Computational notebook: a nanobody against a DUF551 domain-containing protein

The target was a DUF551 domain-containing protein from Eikenella corrodens, and the sequence below may be one domain of it: MTPEGIERERRAFESWYSRAYLPAAAHGRTFSKYQAGTYRLQHVQDAWQAWQARAAQSEWISVEDRLPEYKNDREQFLIMCQWKREPKTYFYKTSRLLKMLDHIYFDSEPCGADVIYWQPLPAPPTTNPAA

The binder was a nanobody of 123 residues, numbered, like the target, sequentially along the chain shown; its starting sequence was: QVQLVESGGGLAQAGGSLRLSCAASGRTSSISLMAWFRQPPGKEREFVAAGYWSDGSTYYADSVKGRFTISRDNAKNTVYLQMNSLKPEDTAVYYCAAFRKPKDSGNNYHAYWGQGTQVTVSS

Here is the predicted structure of the unmutated complex.
């Protein structure tokens, strides 16, 4: 990923982090960094590393280019959906593949949206969940 | 992209008839199949009828065979569902679907869905 791409991802991460943790993360020092670019707050740095690892793991694949191989009706995928009435508005969800006759397709849900991209689900975190 | 718009839903009495239409627009050149699905209240979406674009063959769920007929007008990129001998069990939101083959896809298809049209059959 280029330096410009990293900065684009960093802006997206900080925007997301602020929305997700707004009361706790709204302070002006939340995203302060050492000179080398590492966040000073360890929990912010850990979240940024997880964000980067997830982003590097898979690229979005256009449903117009290809769909995943069908293995069963339980395998889950991350899908990106576009609202028909608000085409600049997107949302994300999980979905599975279904089969009708010889046609394999994503299990569609909101009647007002189309699937436009997909990727495999991210690998689960490797850290011990008992903490 | 393919846009689908359903119409023709409404209220019917048991034993009555309705005709649903689904107009397709956009990138319709590689549609392989168009289909009707329905979602009854509180239930999952279920298959109703399908029509293959290549040879015109049709397929129906057992619950609608002999009562429903799928047809198309290629000049208008429109598929129809003629629903006869309606039953209260046919009450559902009916969705049109178009299945289009991606560039690098074997037997996998992308489904485009309409917004749905309500059909209500009273006893």
């Amino acid at each position: 990923m280029t330096p410009e791409g990293i900065e684009r991802e960093r802006r997206a991460f900080e925007s997301w982090y602020s929305r997700a943790y707004l009361p706790a993360a709204a302070h002006g020092r939340t995203f302060s960094k050492y000179q080398a670019g590492t966040y000073r707050l360890q929990h912010v740095q850990d979240a940024w590393q997880a964000w980067q690892a997830r982003a590097a793991q898979s690229e979005w694949i256009s449903v117009e280019d290809r769909l995943p191989e069908y293995k069963n009706d339980r395998e889950q995928f991350l899908i990106m959906c576009q609202w028909k009435r608000e085409p600049k508005t997107y949302f994300y969800k999980t979905s599975r593949l279904l089969k009708m006759l010889d046609h394999i397709y994503f299990d569609s849900e909101p009647c007002g949206a189309d699937v436009i991209y997909w990727q495999p689900l991210p690998a689960p975190p490797t850290t011990n969940p008992a903490a | 992209q393919v846009q689908l718009v359903e119409s023709g839903g409404g209220l019917a009495q048991a034993g009555g008839s309705l005709r649903l239409s689904c107009a397709a627009s956009g990138r319709t050149s590689s549609i392989s199949l168009m289909a009707w699905f329905r979602q009854p209240p509180g239930k999952e979406r279920e298959f109703v009828a399908a029509g293959y674009w290549s040879d015109g063959s049709t397929y129906y769920a057992d619950s609608v065979k002999g009562r429903f007929t799928i047809s198309r007008d290629n000049a208008k990129n429109t598929v129809y569902l003629q629903m006869n001998s309606l039953k209260p069990e046919d009450t559902a939101v009916y969705y049109c679907a178009a299945f289009r083959k991606p560039k690098d896809s074997g037997n996998n298809y992308h489904a485009y869905w309409g917004q749905g049209t309500q059909v209500t059959v009273s006893s």

Every structure and every outcome described here was computed, by predicting the complex and scoring its interface, and none was measured.

The first round took the starting design as the reference and made a single replacement, Tyr52Arg, in the second binding loop (CDR2). Tyr52 had packed its aromatic ring on the target's Leu101 and His103. The modelled interface came out about level with the reference, so Tyr52 was kept. Arg52 formed a salt bridge with the target's Asp102. A likely reading is that the charge pair gained roughly offset the ring packing lost.

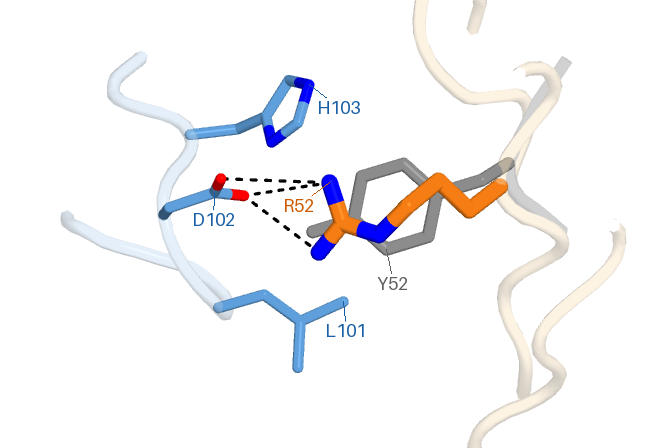
Tyr52Arg in close-up, with the old side chain gray, the new one orange and the target's Leu101, Asp102 and His103 blue. In every panel, a dashed line is a polar contact in that particular model; a bond that most other predictions lack is treated as absent in the text.

The next round replaced a residue in the third binding loop (CDR3): His110Ile. In the reference, His110 packed on the target's Val63 and Val115, and its side chain hydrogen-bonded to the backbone of Val115. The replacement ranked higher in the prediction, and Ile110 was carried forward into the new reference. Ile110 packed on Val63 and Glu64. The hydrogen bond to Val115 was gone, and so were several others made by Lys103, Asp104 and Tyr112 of the binder, while Leu33 now also packed on Met100. The gain therefore did not come from more hydrogen bonds; an oily side chain beside Val63 probably suited the spot better than a polar ring.

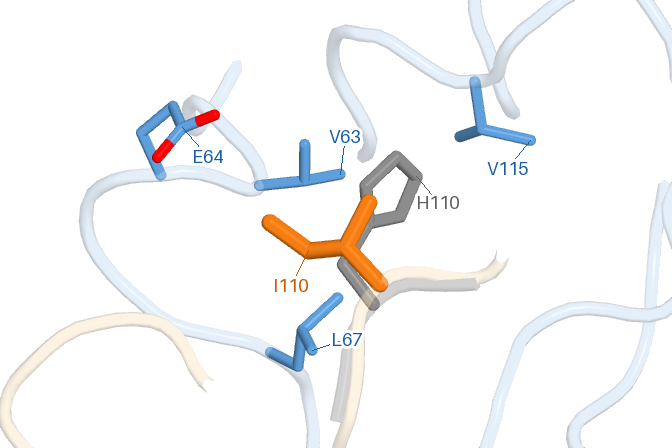
His110Ile in close-up, with Val63, Glu64, Leu67 and Val115 of the target.

Ala35Arg followed, in the first binding loop (CDR1). Ala35 was a small residue that only just reached the target's Met100. The design fell far behind the reference, and Ala35 stayed. With arginine there, the prediction no longer settled on a reliable placement of the binder, so no new contacts could be read. The likely trouble was a long, charged side chain where a very small one had sat, next to oily Met100.

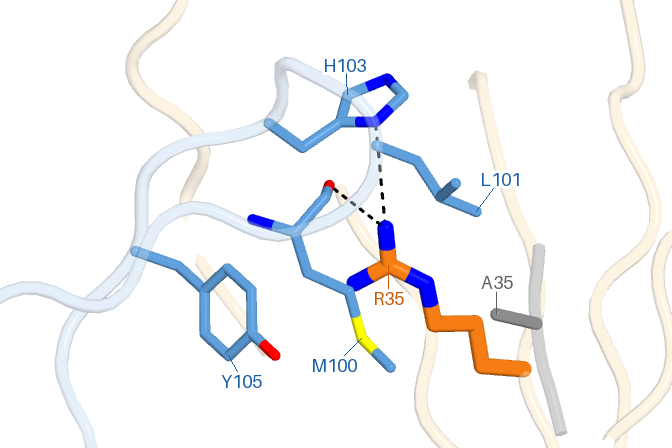
Ala35Arg in close-up, with Met100, Leu101, His103 and Tyr105 of the target.

Three replacements were then made together: Tyr52Asn in CDR2, and Asn107Phe and Asn108Leu in CDR3. In the current reference Tyr52 hydrogen-bonded to Asp102 and packed on His103. Asn107 packed on Ile104 and paired with it backbone to backbone, while Asn108 packed on Leu67 and Ile104 and hydrogen-bonded to the backbone of Pro68. The trio ranked lower, and none of it was kept. Asn52 held no lasting contact with the target. Phe107 packed on Asp102 and Ile104 and kept the backbone pairing, and Leu108 packed on Leu67, Leu97 and Ile104 but lost the bond to Pro68. The short Asn52 side chain may have cost the design its contacts at Asp102 and His103, but the round cannot say which replacement did the harm.

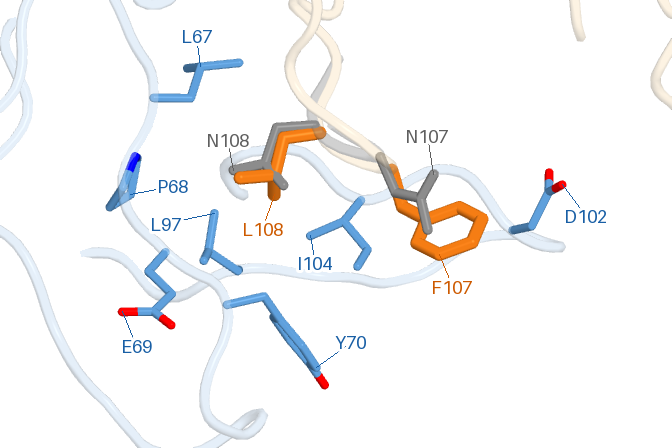
Asn107Phe and Asn108Leu in close-up, with target residues including Leu67, Pro68, Leu97, Asp102 and Ile104.

Another set of three came next: Leu33Val in CDR1, with Asn107Ile and Ile110Phe in CDR3. Leu33 had packed on Met100 and His103, Asn107 had packed on and paired with Ile104 as before, and Ile110 had packed on Val63 and Glu64. Predicted affinity was lower, and the reference was left unchanged. Val33 reached only His103, Ile107 lost the backbone pairing and merely grazed Asp102, and Phe110 packed on Val63 and Leu67. Elsewhere, Ser32 lost its hydrogen bond to His103 and Ala111 its packing on Tyr105. The shorter Val33 plausibly gave up the reach to Met100, though the three effects cannot be separated.

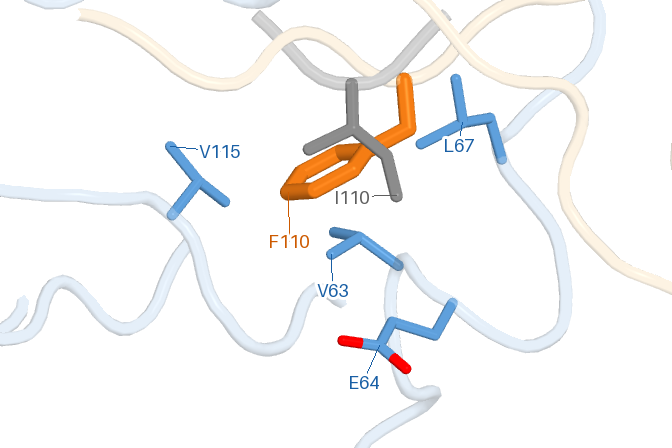
Ile110Phe in close-up, with Val63, Glu64, Leu67 and Val115 of the target.

Position 107 was then changed alone, Asn107Gly, removing the side chain that had packed on Ile104. The prediction showed no real difference, and Asn107 was retained. Gly107 made only light contact with Asp102, His103 and Ile104, and the backbone pairing with Ile104 was lost. In its place Lys103 and Asp104 paired backbone to backbone with Glu64 and Asp65 of the target. Those bonds may have made up for the loss, which would suggest that the asparagine side chain mattered little here.

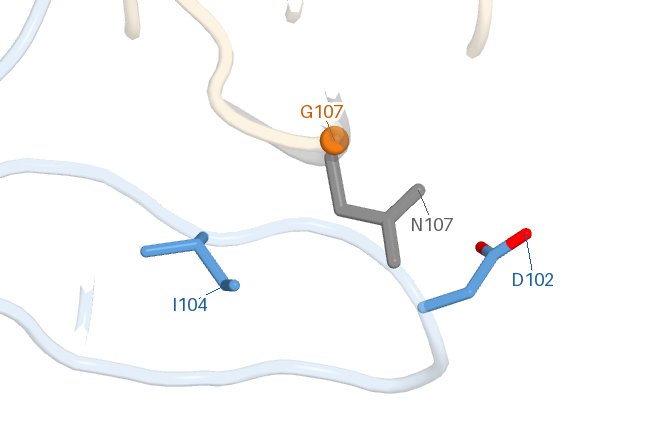
Asn107Gly in close-up, with Asp102 and Ile104 of the target.

Tyr52Arg was tried again, now with Ile110 in the background. This time the tyrosine it replaced both hydrogen-bonded to Asp102 and packed on His103. Again the two designs were nearly tied, and Tyr52 remained. Arg52 formed the same salt bridge with Asp102, so one polar contact to that acid had probably been exchanged for another, at the price of the packing on His103.

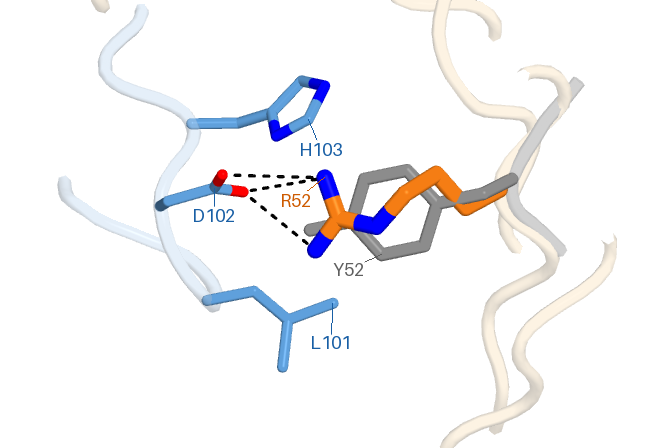
Tyr52Arg, with isoleucine at 110, in close-up with Leu101, Asp102 and His103 of the target.

The following round made one replacement in CDR3, Ser105Gly. Ser105 had no lasting contact with the target. The modelled interface improved, and Gly105 joined the reference. The glycine did not touch the target either, but its neighbors Lys103 and Asp104 now paired backbone to backbone with Glu64 and Asp65. Glycine gives a chain more freedom, which may have helped the loop to settle against those residues.

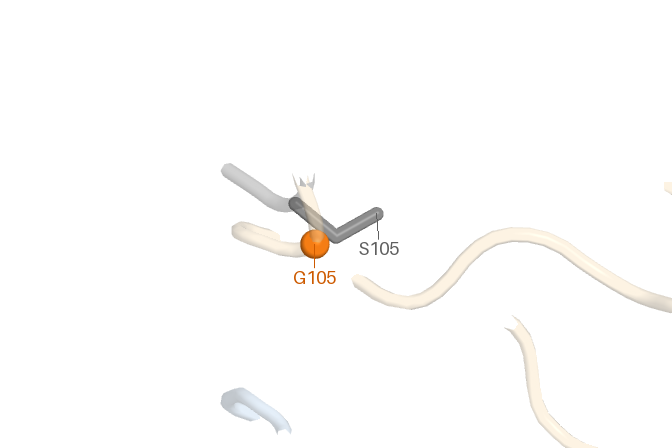
Ser105Gly in close-up; no target residue lies close enough to be drawn.

Two CDR3 replacements were made next, Lys103Arg and Asn108Gly. Lys103 had met Glu64 through its backbone, and Asn108 had packed on Leu67 and Ile104 with a hydrogen bond to the backbone of Pro68. The pair came out ahead in the prediction, and both were carried forward. Arg103 kept the backbone bond to Glu64 and added packing and a salt bridge with Asp65. Gly108 only skimmed Leu67 and Ile104. The new charge pair with Asp65 is the likeliest source of the gain, but neither replacement was tested alone.

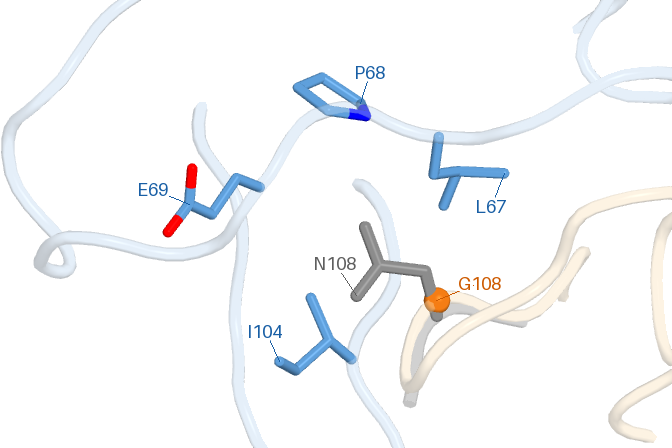
Asn108Gly in close-up, with Leu67, Pro68, Glu69 and Ile104 of the target.

Tyr52Arg returned once more against this newer reference, where Tyr52 packed on Leu101, Asp102 and His103 and hydrogen-bonded to Asp102. The ranking hardly moved, and Tyr52 was kept. Arg52 made its salt bridge with Asp102, while Arg103 no longer packed on Asp65. As before, charge pairing and aromatic packing seemed to be worth about the same.

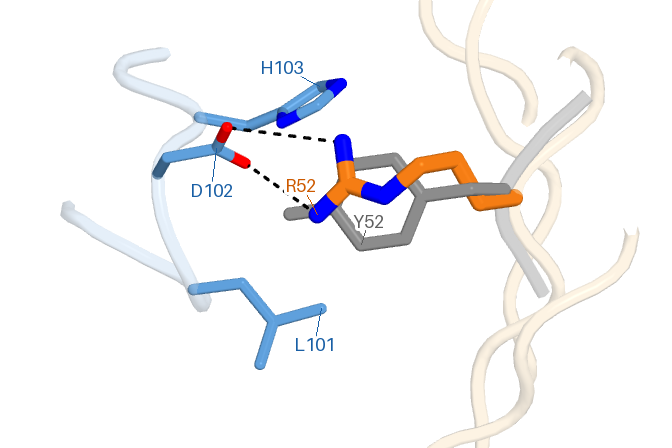
Tyr52Arg, with arginine at 103 and glycine at 108, in close-up with Leu101, Asp102 and His103 of the target.

Tyr109His was the next replacement, again in CDR3. Tyr109 packed on the target's His103 and paired backbone to backbone with Ile104. The design came out behind, so the tyrosine stayed. His109 kept both contacts, but Asn107 lost its backbone bond to Ile104 and Arg103 its packing on Asp65. The smaller, more polar ring may have packed less well on His103.

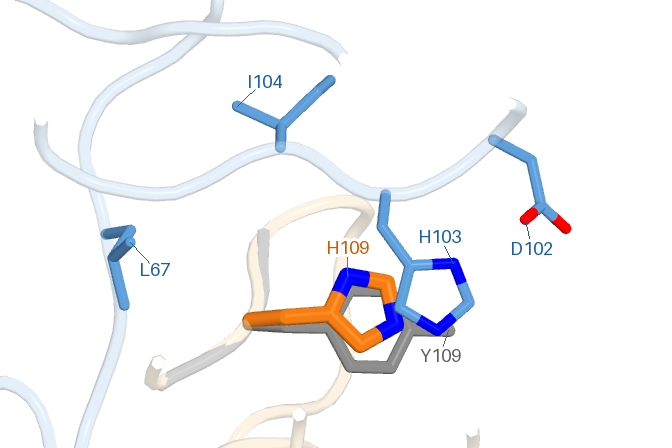
Tyr109His in close-up, with Leu67, Asp102, His103 and Ile104 of the target.

A round of three replacements combined Tyr52Arg with Asp104Gly and Ala111Leu in CDR3. Tyr52 had the contacts just described, Asp104 paired with Asp65 through its backbone and packed on Arg66, and Ala111 packed on Tyr105. Together they ranked higher, and all three entered the reference. Arg52 formed its salt bridge with Asp102, Gly104 paired with the backbone of Glu64, and Leu111 packed on Tyr105. The binder's Arg45 also gained a salt bridge with Glu109. Since Tyr52Arg alone had changed little, the gain probably needed one or both partners; removing an acid that faced Glu64 and Asp65 is one plausible part of it.

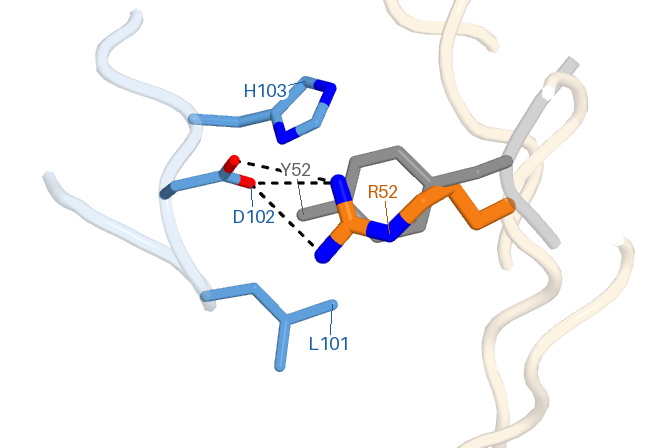
Tyr52Arg, made together with Asp104Gly and Ala111Leu, in close-up with Leu101, Asp102 and His103 of the target.

Ser32Phe came next, in CDR1. Ser32 had hydrogen-bonded to His103 and packed on it. Predicted affinity was far lower, and Ser32 was kept. Phe32 still packed on His103 but could not replace the hydrogen bond, and both the Arg52 salt bridge and the packing of Phe99 on His103 disappeared. The bulky ring had probably disturbed its neighbors.

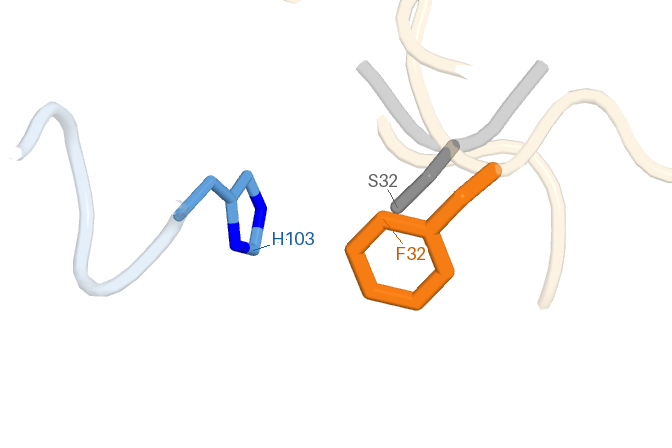
Ser32Phe in close-up, with His103 of the target.

Gly108Thr then put a side chain back at position 108, where the glycine had only brushed Leu67 and Ile104. The modelled interface deteriorated sharply, and Gly108 stayed. Yet Thr108 packed on both residues and hydrogen-bonded to the backbone of Pro68, much as the original asparagine had. The contacts do not explain so large a drop.

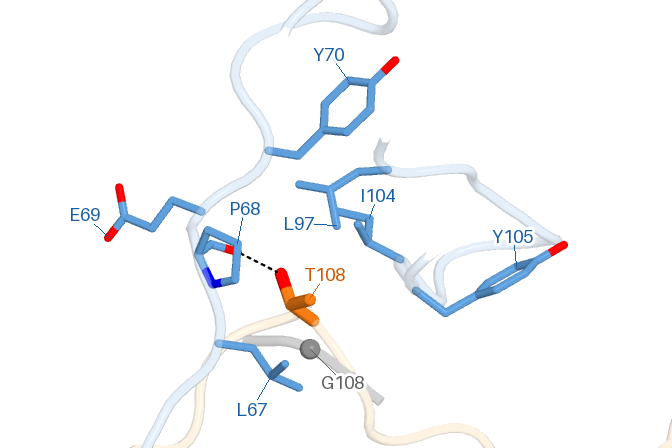
Gly108Thr in close-up, with target residues including Leu67, Pro68, Leu97 and Ile104.

Leu33Gln was the replacement in the next round, in CDR1, where Leu33 packed on Leu101 and His103. It ranked far lower, and Leu33 was retained. Gln33 packed on His103 only, and Ser32 lost its own packing there. A polar side chain probably suited the oily surface at Leu101 poorly.

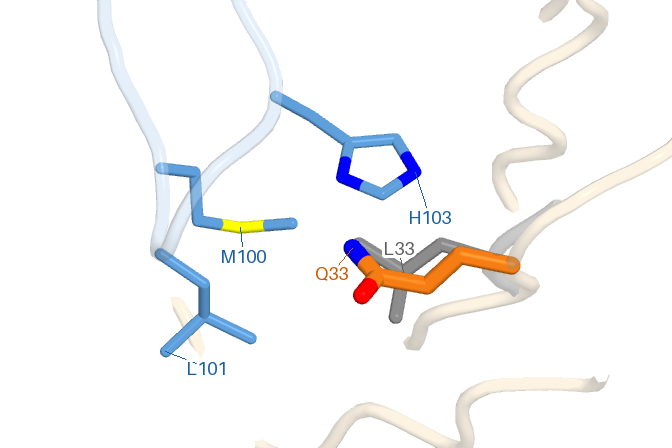
Leu33Gln in close-up, with Met100, Leu101 and His103 of the target.

That was the last round. The best design overall was the one carrying His110Ile, Ser105Gly, Lys103Arg, Asn108Gly, Tyr52Arg, Asp104Gly and Ala111Leu, and it ranked far above the starting design in the prediction. Its sequence was: QVQLVESGGGLAQAGGSLRLSCAASGRTSSISLMAWFRQPPGKEREFVAAGRWSDGSTYYADSVKGRFTISRDNAKNTVYLQMNSLKPEDTAVYYCAAFRKPRGGGNGYILYWGQGTQVTVSS

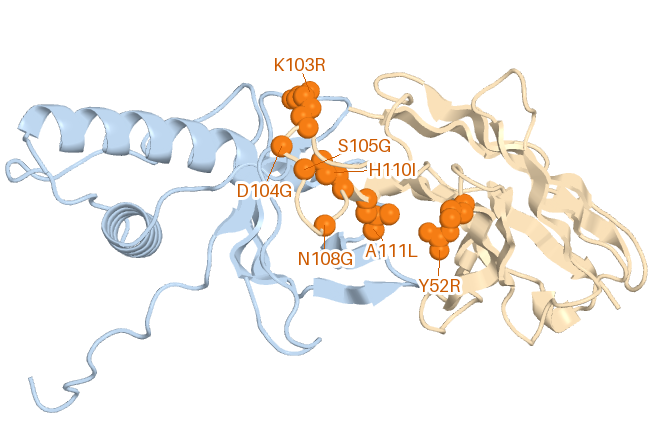
The whole final complex, with the target pale blue, the binder pale orange, and the side chains that differ from the start shown as orange spheres.

Taken together, the predictions favor a binder that meets this target with oily side chains in the middle and charges matched to its acids. Around Met100, Leu101 and His103, they favor leucine at 33, a small alanine at 35, serine at 32 and tyrosine at 109; glutamine at 33, arginine at 35 and phenylalanine at 32 were each heavily penalized. Position 110, beside Val63, favored isoleucine over histidine, while phenylalanine there was seen only in a losing combination. Position 52 accepted tyrosine or arginine about equally, each able to engage Asp102. Arginine at 100 kept a salt bridge with Glu64, and arginine at 103 appears useful beside Glu64 and Asp65, though it was never tested by itself. In CDR3, glycine at 105 helped, and glycine at 108 is best left alone now that threonine has failed there. Glycine at 104 and leucine at 111 look promising, but only as part of a group. What to avoid, on this evidence, is bulk or charge in the tight CDR1 contacts, polar side chains against the oily patch, and the assumption that more contacts always mean a better predicted interface.